# A nanobody against a bacterial SH3 domain

A tryptophan lies on one strand of this site, with a phenylalanine and a histidine nearby and loops on either side. The target is an SH3 domain-containing protein from Microbacteriaceae, possibly shown as just one domain.

Target sequence: MRRATLTHTYQSPTGSPLQLRRGDTVHVGSADHPRPGFEFVLTADGHGWVPTRHLTNDRPAAVIRFAYDTTELDATIGDRITVIVDDPHVGQSWCRTPDGREGWLPRDILG

Starting nanobody (VHH): QVQLVESGGGLVQAGGSLRLSCAASGFTGSIIAMAWYRQAPGKEREWVAAIFVEEGVTKYADSVKGRFTISRDNAKNTVYLQMNSLKPEDTAVYYCYVESSGPYWGQGTQVTVSA

Predicted starting complex, target first:
Amino acid sequence: MRRATLTHTYQSPTGSPLQLRRGDTVHVGSADHPRPGFEFVLTADGHGWVPTRHLTNDRPAAVIRFAYDTTELDATIGDRITVIVDDPHVGQSWCRTPDGREGWLPRDILG
Amino acid sequence: QVQLVESGGGLVQAGGSLRLSCAASGFTGSIIAMAWYRQAPGKEREWVAAIFVEEGVTKYADSVKGRFTISRDNAKNTVYLQMNSLKPEDTAVYYCYVESSGPYWGQGTQVTVSA
């Protein structure tokens, strides 16, 4: 774990986060998507962006290979953030705020 | 500029029906999916239904399955929510959601279901 100070304010999407477990079936969209390394999926519990490597290759229905939480943080420039897990393949890090909230932030705004 | 305009809300008795509409305009990129969310007083916003624009694939929250139908006008970026067999528990502000190059939210339309 390491400390970082945000270099930029980040406003997360406000949709409901998904907690996806290994073995969950998701429906993967076929439309062009602008987020490299991710797929947009629909599930029985909602929708979200999931790293492609967390999915089996089957389409349009895929299975979650590794658990994934889609939660993203809101954060303000200058916030002190604890970085817990880095995911360089998709350019995100799982972080914790001083008030105990956890979620993904873009790695390029972590000082 | 991007706009999402919901309509069709109102007051209805339990067992009744309403049809919500959301007109999406001003998008320059592809729309991936459209969805409905709702928020009752004192509760967190919850997902209700979604549709993939290209495939037409739909998904529903368990609480509305079999009663609500999401659909879309192929000729325009308008999504509908047909709500049948309405219950007082369905009372909420209903929000339109669009996923494109990021999330977009409407301002919401009130649905009130009286016993």

All structures and binding effects described here were computed, and none was measured. Residues are numbered sequentially along each chain, without an antibody numbering scheme. Mutations refer to the binder, and each variant was built on and compared with the reference, the best design up to that point.

## CDR3 and the edge of CDR2

E99L lowered predicted affinity sharply. In CDR3, Glu99 had rested against the target's Phe40 and Trp49 and hydrogen-bonded to the tryptophan. Leucine might seem suited to aromatic neighbors, but it cannot accept that bond, and the variant could not be placed reliably.

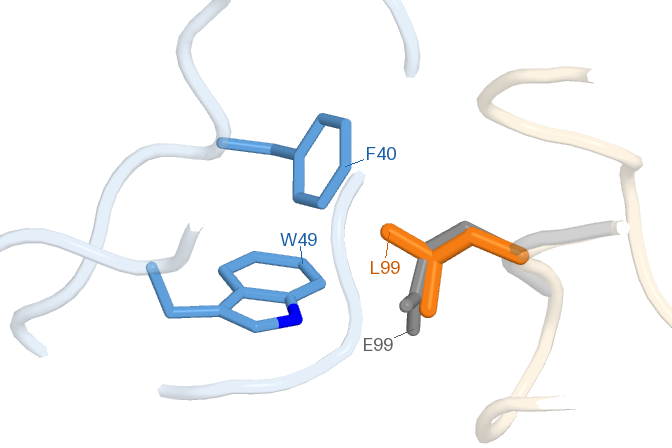
E99L laid onto the reference pose, with the old side chain in gray, the new one in orange and target Phe40 and Trp49 in blue. Throughout, dashed lines are the polar contacts of just the one model drawn; the text goes by what most predictions agree on, which may be fewer bonds.

E54Y+S100A left predicted affinity about the same. Glu54 in CDR2 had only grazed the target's Ser30 and Ala31, and tyrosine likewise just brushed that serine. Neither side chain at binder position 100 made steady contact, so little appeared to be at stake.

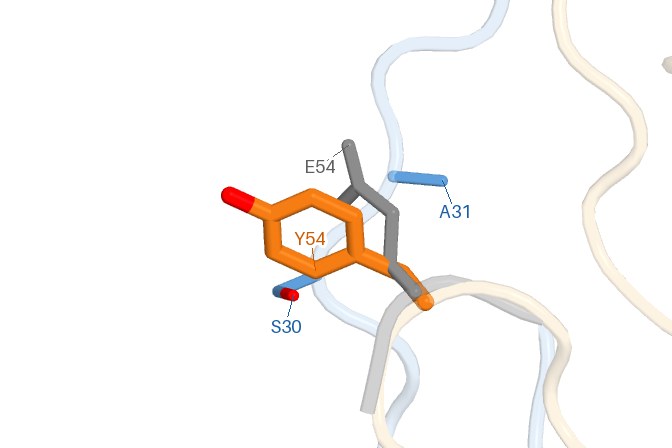
E54Y near target Ser30 and Ala31.

With I51M+E99I, predicted affinity was much lower, and no dependable binding mode emerged. Ile51 in CDR2 had scarcely reached the target's Leu42. The nonpolar replacement for Glu99 was the likelier cause, given the leucine result, although the methionine may have contributed.

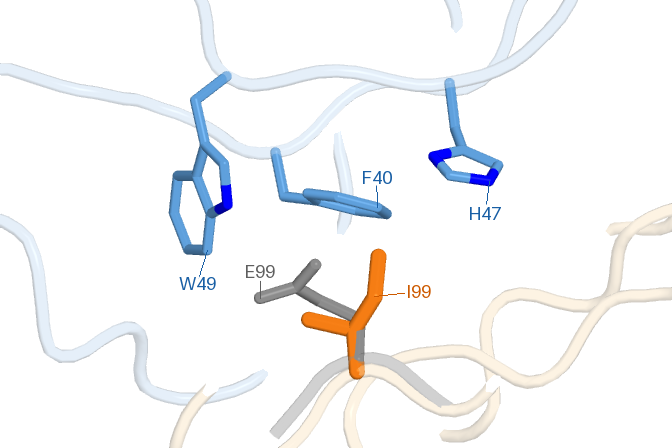
E99I laid onto the reference pose, beside target Phe40, His47 and Trp49.

Y97H+S100T gave far lower predicted affinity. Tyr97 in CDR3 had lain against the target's His47, which the smaller histidine hardly reached, while the new Thr100 skimmed the target's Trp49. Lost ring contact is a plausible explanation, but the two mutations were not separated.

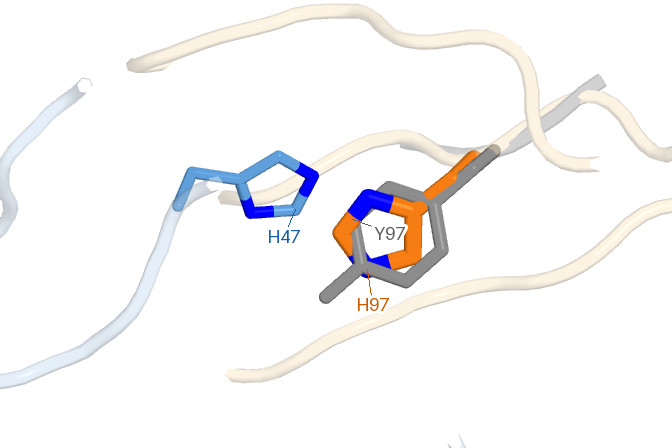
Y97H beside target His47.

## The target's proline and glycine loop

P103G raised predicted affinity. Pro103 in CDR3 had leaned on the target's Pro13, whereas glycine formed a backbone-to-backbone hydrogen bond with it. Unlike proline, glycine has a backbone NH to donate, and its flexibility may have let the loop settle. The binder's Tyr97 also gained contact with target Thr14 and Gly15, including a hydrogen bond to the Gly15 backbone. This variant became the reference.

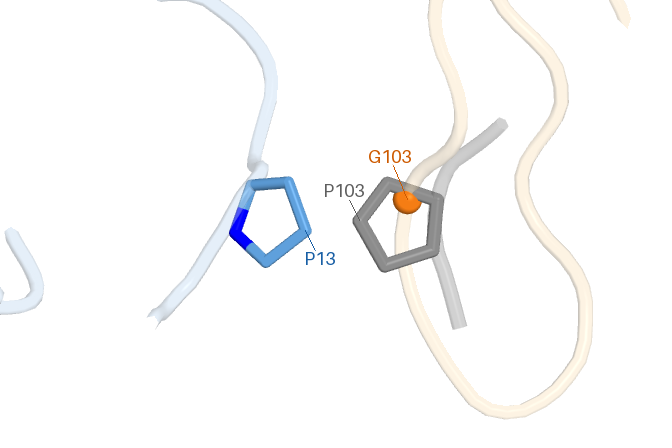
P103G beside target Pro13.

Predicted affinity fell steeply with Y97S. Tyrosine had spanned the target's Thr14, Gly15 and His47, while serine held no steady contact. The bond from binder Gly103 to target Pro13 also disappeared, and new contacts elsewhere did not compensate. Both side chains carry a hydroxyl, so this single mutation suggests that the ring's reach and surface mattered.

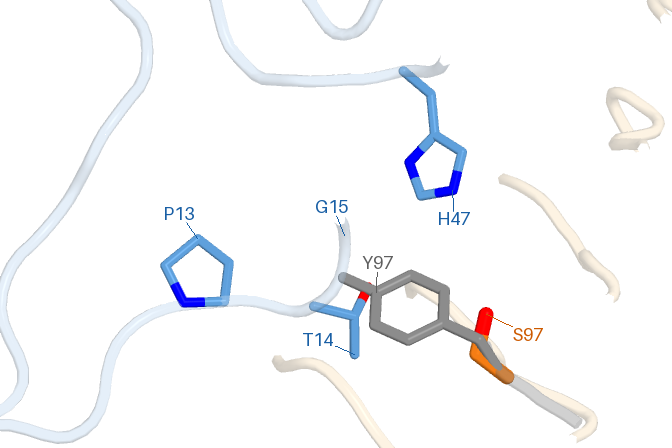
Y97S with target Pro13, Thr14, Gly15 and His47.

## The aromatic patch and its surroundings

S30V+E99M made predicted affinity much lower and left the binding geometry uncertain. The binder's Ser30, in CDR1, had only a glancing contact with target Asp32. Methionine was another nonpolar substitute for Glu99 beside the target's Trp49, which suggests a shared cause with the earlier losses, though valine could also have played a part.

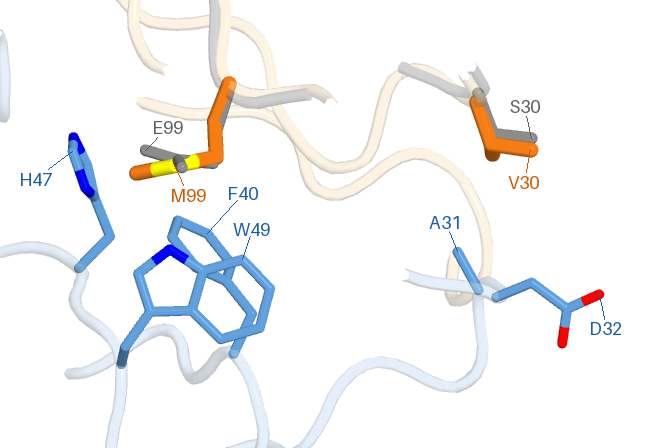
S30V+E99M laid onto the reference pose, near target Asp32, Phe40 and Trp49.

For I32L+S100G+G103L, predicted affinity dropped a long way. Ile32 in CDR1 had fitted against target Phe40 and Trp49, Ser100 had brushed Trp49, and Gly103 had bonded to the target's Pro13. The modelled complex was too uncertain to show whether side-chain shape or altered CDR3 flexibility was responsible.

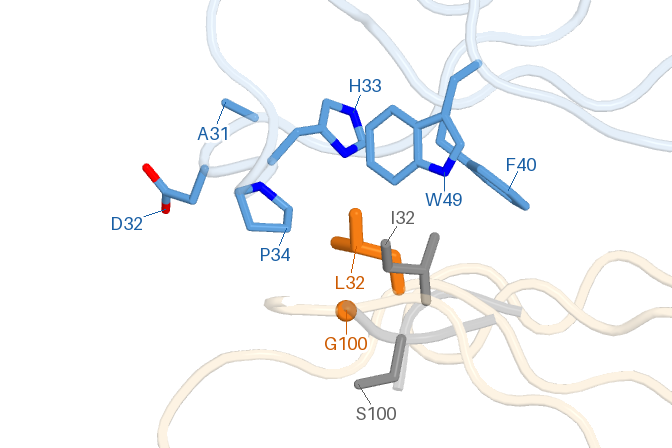
I32L and S100G near target Asp32, Pro34, Phe40 and Trp49.

F52A+E99V+G103L also brought a large fall in predicted affinity, with no trustworthy pose. Phe52 in CDR2 had covered the target from His27 to Gly29 and from Phe40 to Leu42, a surface far too broad for alanine. However, the hydrogen-bonding Glu99 and Gly103 were replaced too, so the ring's own share is unknown.

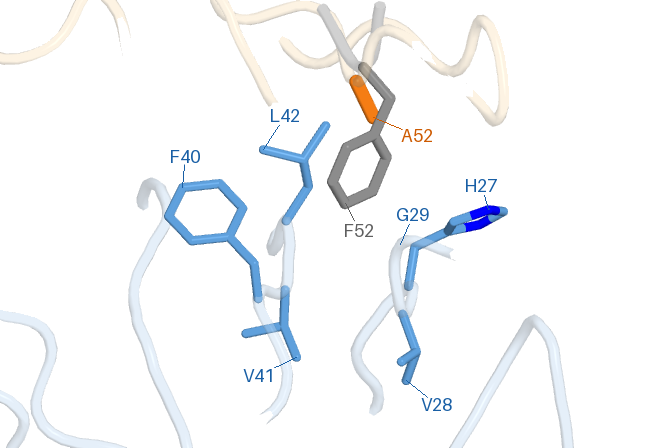
F52A laid onto the reference pose, over target His27 to Gly29 and Phe40 to Leu42.

Predicted affinity was far lower for I32S+A33T+Y97L, and the nanobody bound in a different orientation. Its Ile32 and Ala33 had both met the target's Phe40, but their polar replacements only skirted target Ser30 and, for threonine, His27. Leu97 lay against target His27, abandoning the tyrosine's partners. Together, the mutations probably removed too much of what held the original arrangement.

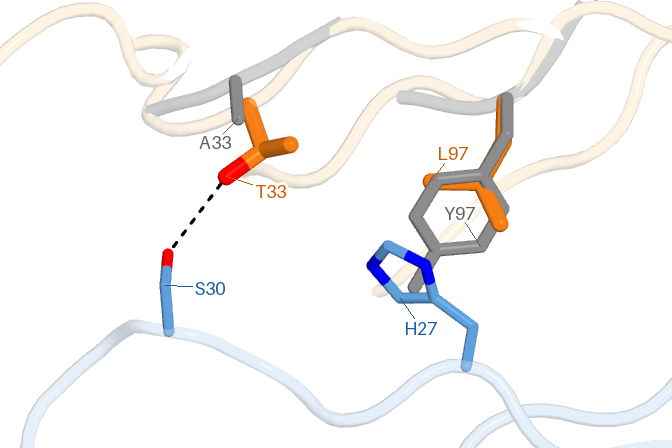
Y97L and A33T near target His27 and Ser30, with the old binder laid onto the new pose.

## CDR2 and the flanking loops

K59I+S100T reduced predicted affinity greatly. Lys59 in CDR2 had lain along the target's Leu42 and Thr43, where a shorter, branched isoleucine might fit poorly. Yet Thr100, replacing a serine that grazed target Trp49, had appeared in an earlier loss as well. Without a reliable structure, the cause stayed open.

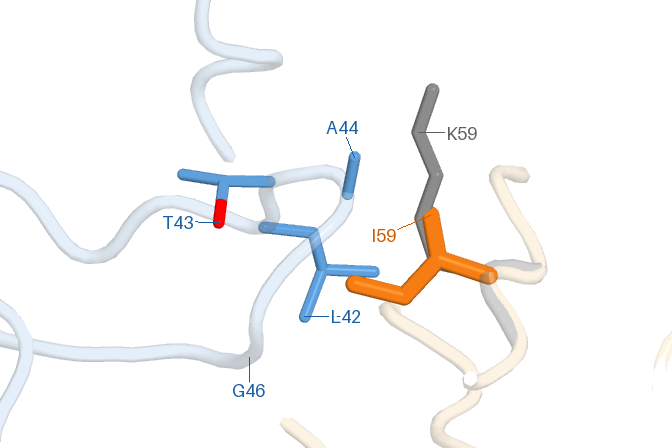
K59I laid onto the reference pose, beside target Leu42, Thr43, Ala44 and Gly46.

S30P+E55D+E99G had higher predicted affinity. The binder's new Pro30 settled against target Asp32 and Pro34, and its Ile32 left Trp49 for the target's Ser30, Asp32 and Pro34. In CDR2, the shorter Asp55 traded hydrogen bonds with target Ser30 for one with His27, while staying against Gly29. Gly99 only lightly met target Phe40 and Trp49, and binder Tyr97 lost its contact with Thr14 and its bond to Gly15.

No single mutation can take the credit. Still, the Glu99 hydrogen bond was dispensable in this combination, so the earlier losses may partly reflect a poor fit of bulky nonpolar side chains there. All three mutations entered the reference.

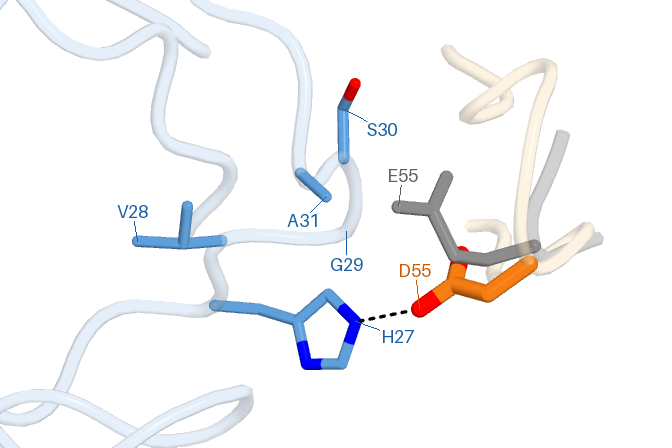
E55D beside the target stretch from His27 to Ala31.

Y97V+G99P sent predicted affinity far lower, and the binder could not be positioned with confidence. In the current reference, Tyr97 hydrogen-bonded to the backbone of target Pro13 and contacted Phe40 and His47. Valine has neither the reach nor the hydroxyl for this, and proline may have strained the backbone where glycine had sat.

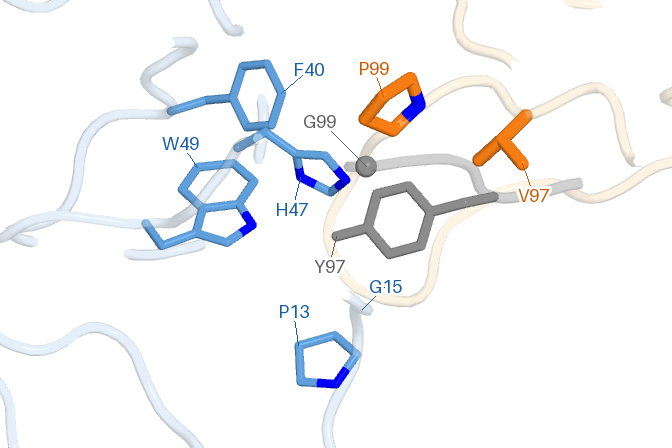
Y97V+G99P with target Pro13, Gly15, Phe40, His47 and Trp49.

With E54T, predicted affinity was lower. Glu54 was by now hydrogen-bonding to the target's Ser30 and the backbone of Ala31, despite the like charge of Asp32 nearby. Threonine merely grazed target Gly29 and Ser30, apparently too short to keep those bonds. When tyrosine was tolerated here, the glutamate had not yet formed them, so a position's value can change as the surrounding interface changes.

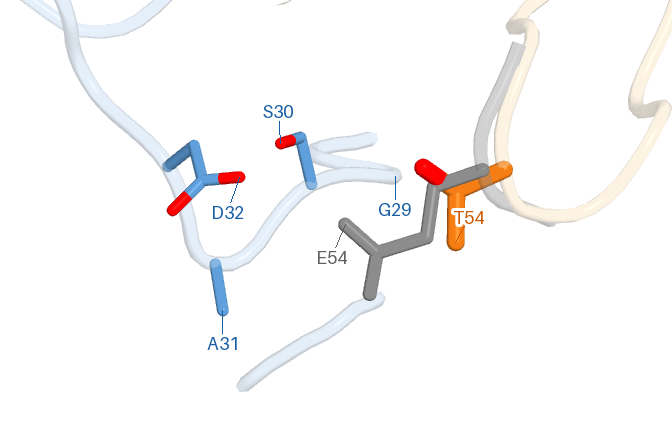
E54T beside target Gly29, Ser30, Ala31 and Asp32.

D55A+Y97S+G103V cut predicted affinity heavily and shifted the pose. Ala55 lost the hydrogen bond to target His27. Ser97 bonded to target His47 but gave up Pro13 and Phe40, and Val103 also lay against His47, where glycine had brushed Pro13. Framework Tyr37 gained bonds to the target backbone, but the binder's Pro30 lost its hold on Asp32 and Pro34. The new contacts apparently could not replace the old ones.

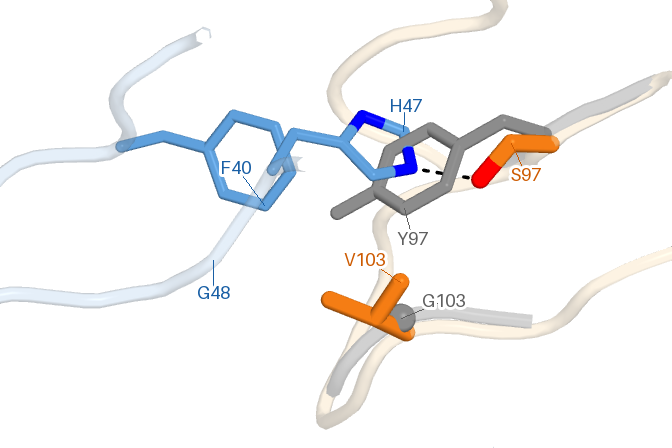
Y97S and G103V near target Phe40, His47 and Gly48, with the old binder laid onto the new pose.

T58A+G102S increased predicted affinity and became the reference. Before and after, position 58 in CDR2 only brushed target Leu42, and position 102 in CDR3 only brushed Pro13 and Trp49. These contacts do not explain the gain.

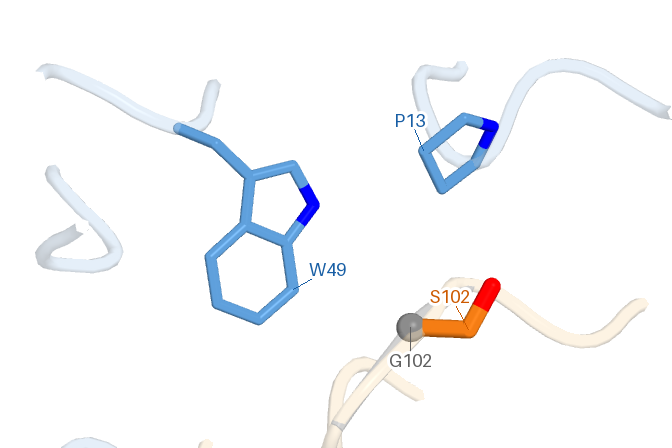
G102S near target Pro13 and Trp49.

## The whole interface

That last variant was the best overall. It carried S30P+E55D+T58A+E99G+G102S+P103G, with a confidently modelled interface and much higher predicted affinity than the starting nanobody.

Final sequence: QVQLVESGGGLVQAGGSLRLSCAASGFTGPIIAMAWYRQAPGKEREWVAAIFVEDGVAKYADSVKGRFTISRDNAKNTVYLQMNSLKPEDTAVYYCYVGSSSGYWGQGTQVTVSA

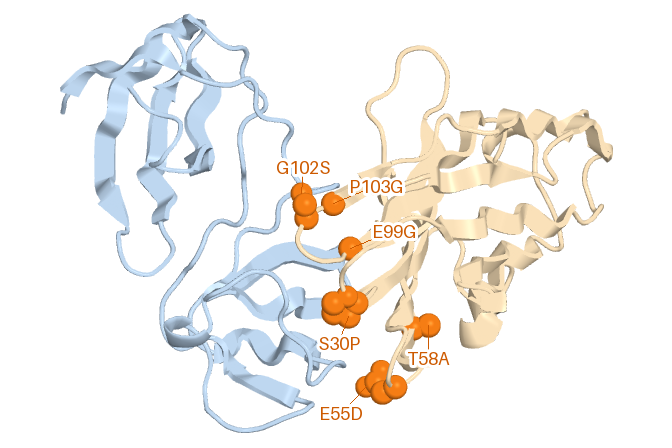
The final complex, with the target in pale blue, the binder in pale orange and side chains that differ from the start as orange spheres.

The predictions favor a binder that covers the target's Phe40 and Leu42 with nonpolar side chains: a broad ring at Phe52, supported by Ile32, Ala33 and Ala50. They also favor tyrosine at position 97, reaching target Phe40, His47 and the Pro13 backbone. Framework Tyr37, Trp47 and Trp105 contacted the target around Gly15 and from Ala44 to His47, but were never varied.

Along the target stretch from His27 to Pro34, the favored arrangement had hydrogen-bonding side chains of suitable length, Glu54 and Asp55, with Pro30 against the loop. Lys59 stayed alongside target Leu42 and Thr43. In CDR3, glycine was favored at position 103 and accepted, with accompanying mutations, at 99. The predictions argue against shrinking Tyr97, shortening Glu54 once it is bonded, or placing a bulky nonpolar side chain at position 99, however inviting the target's tryptophan looks.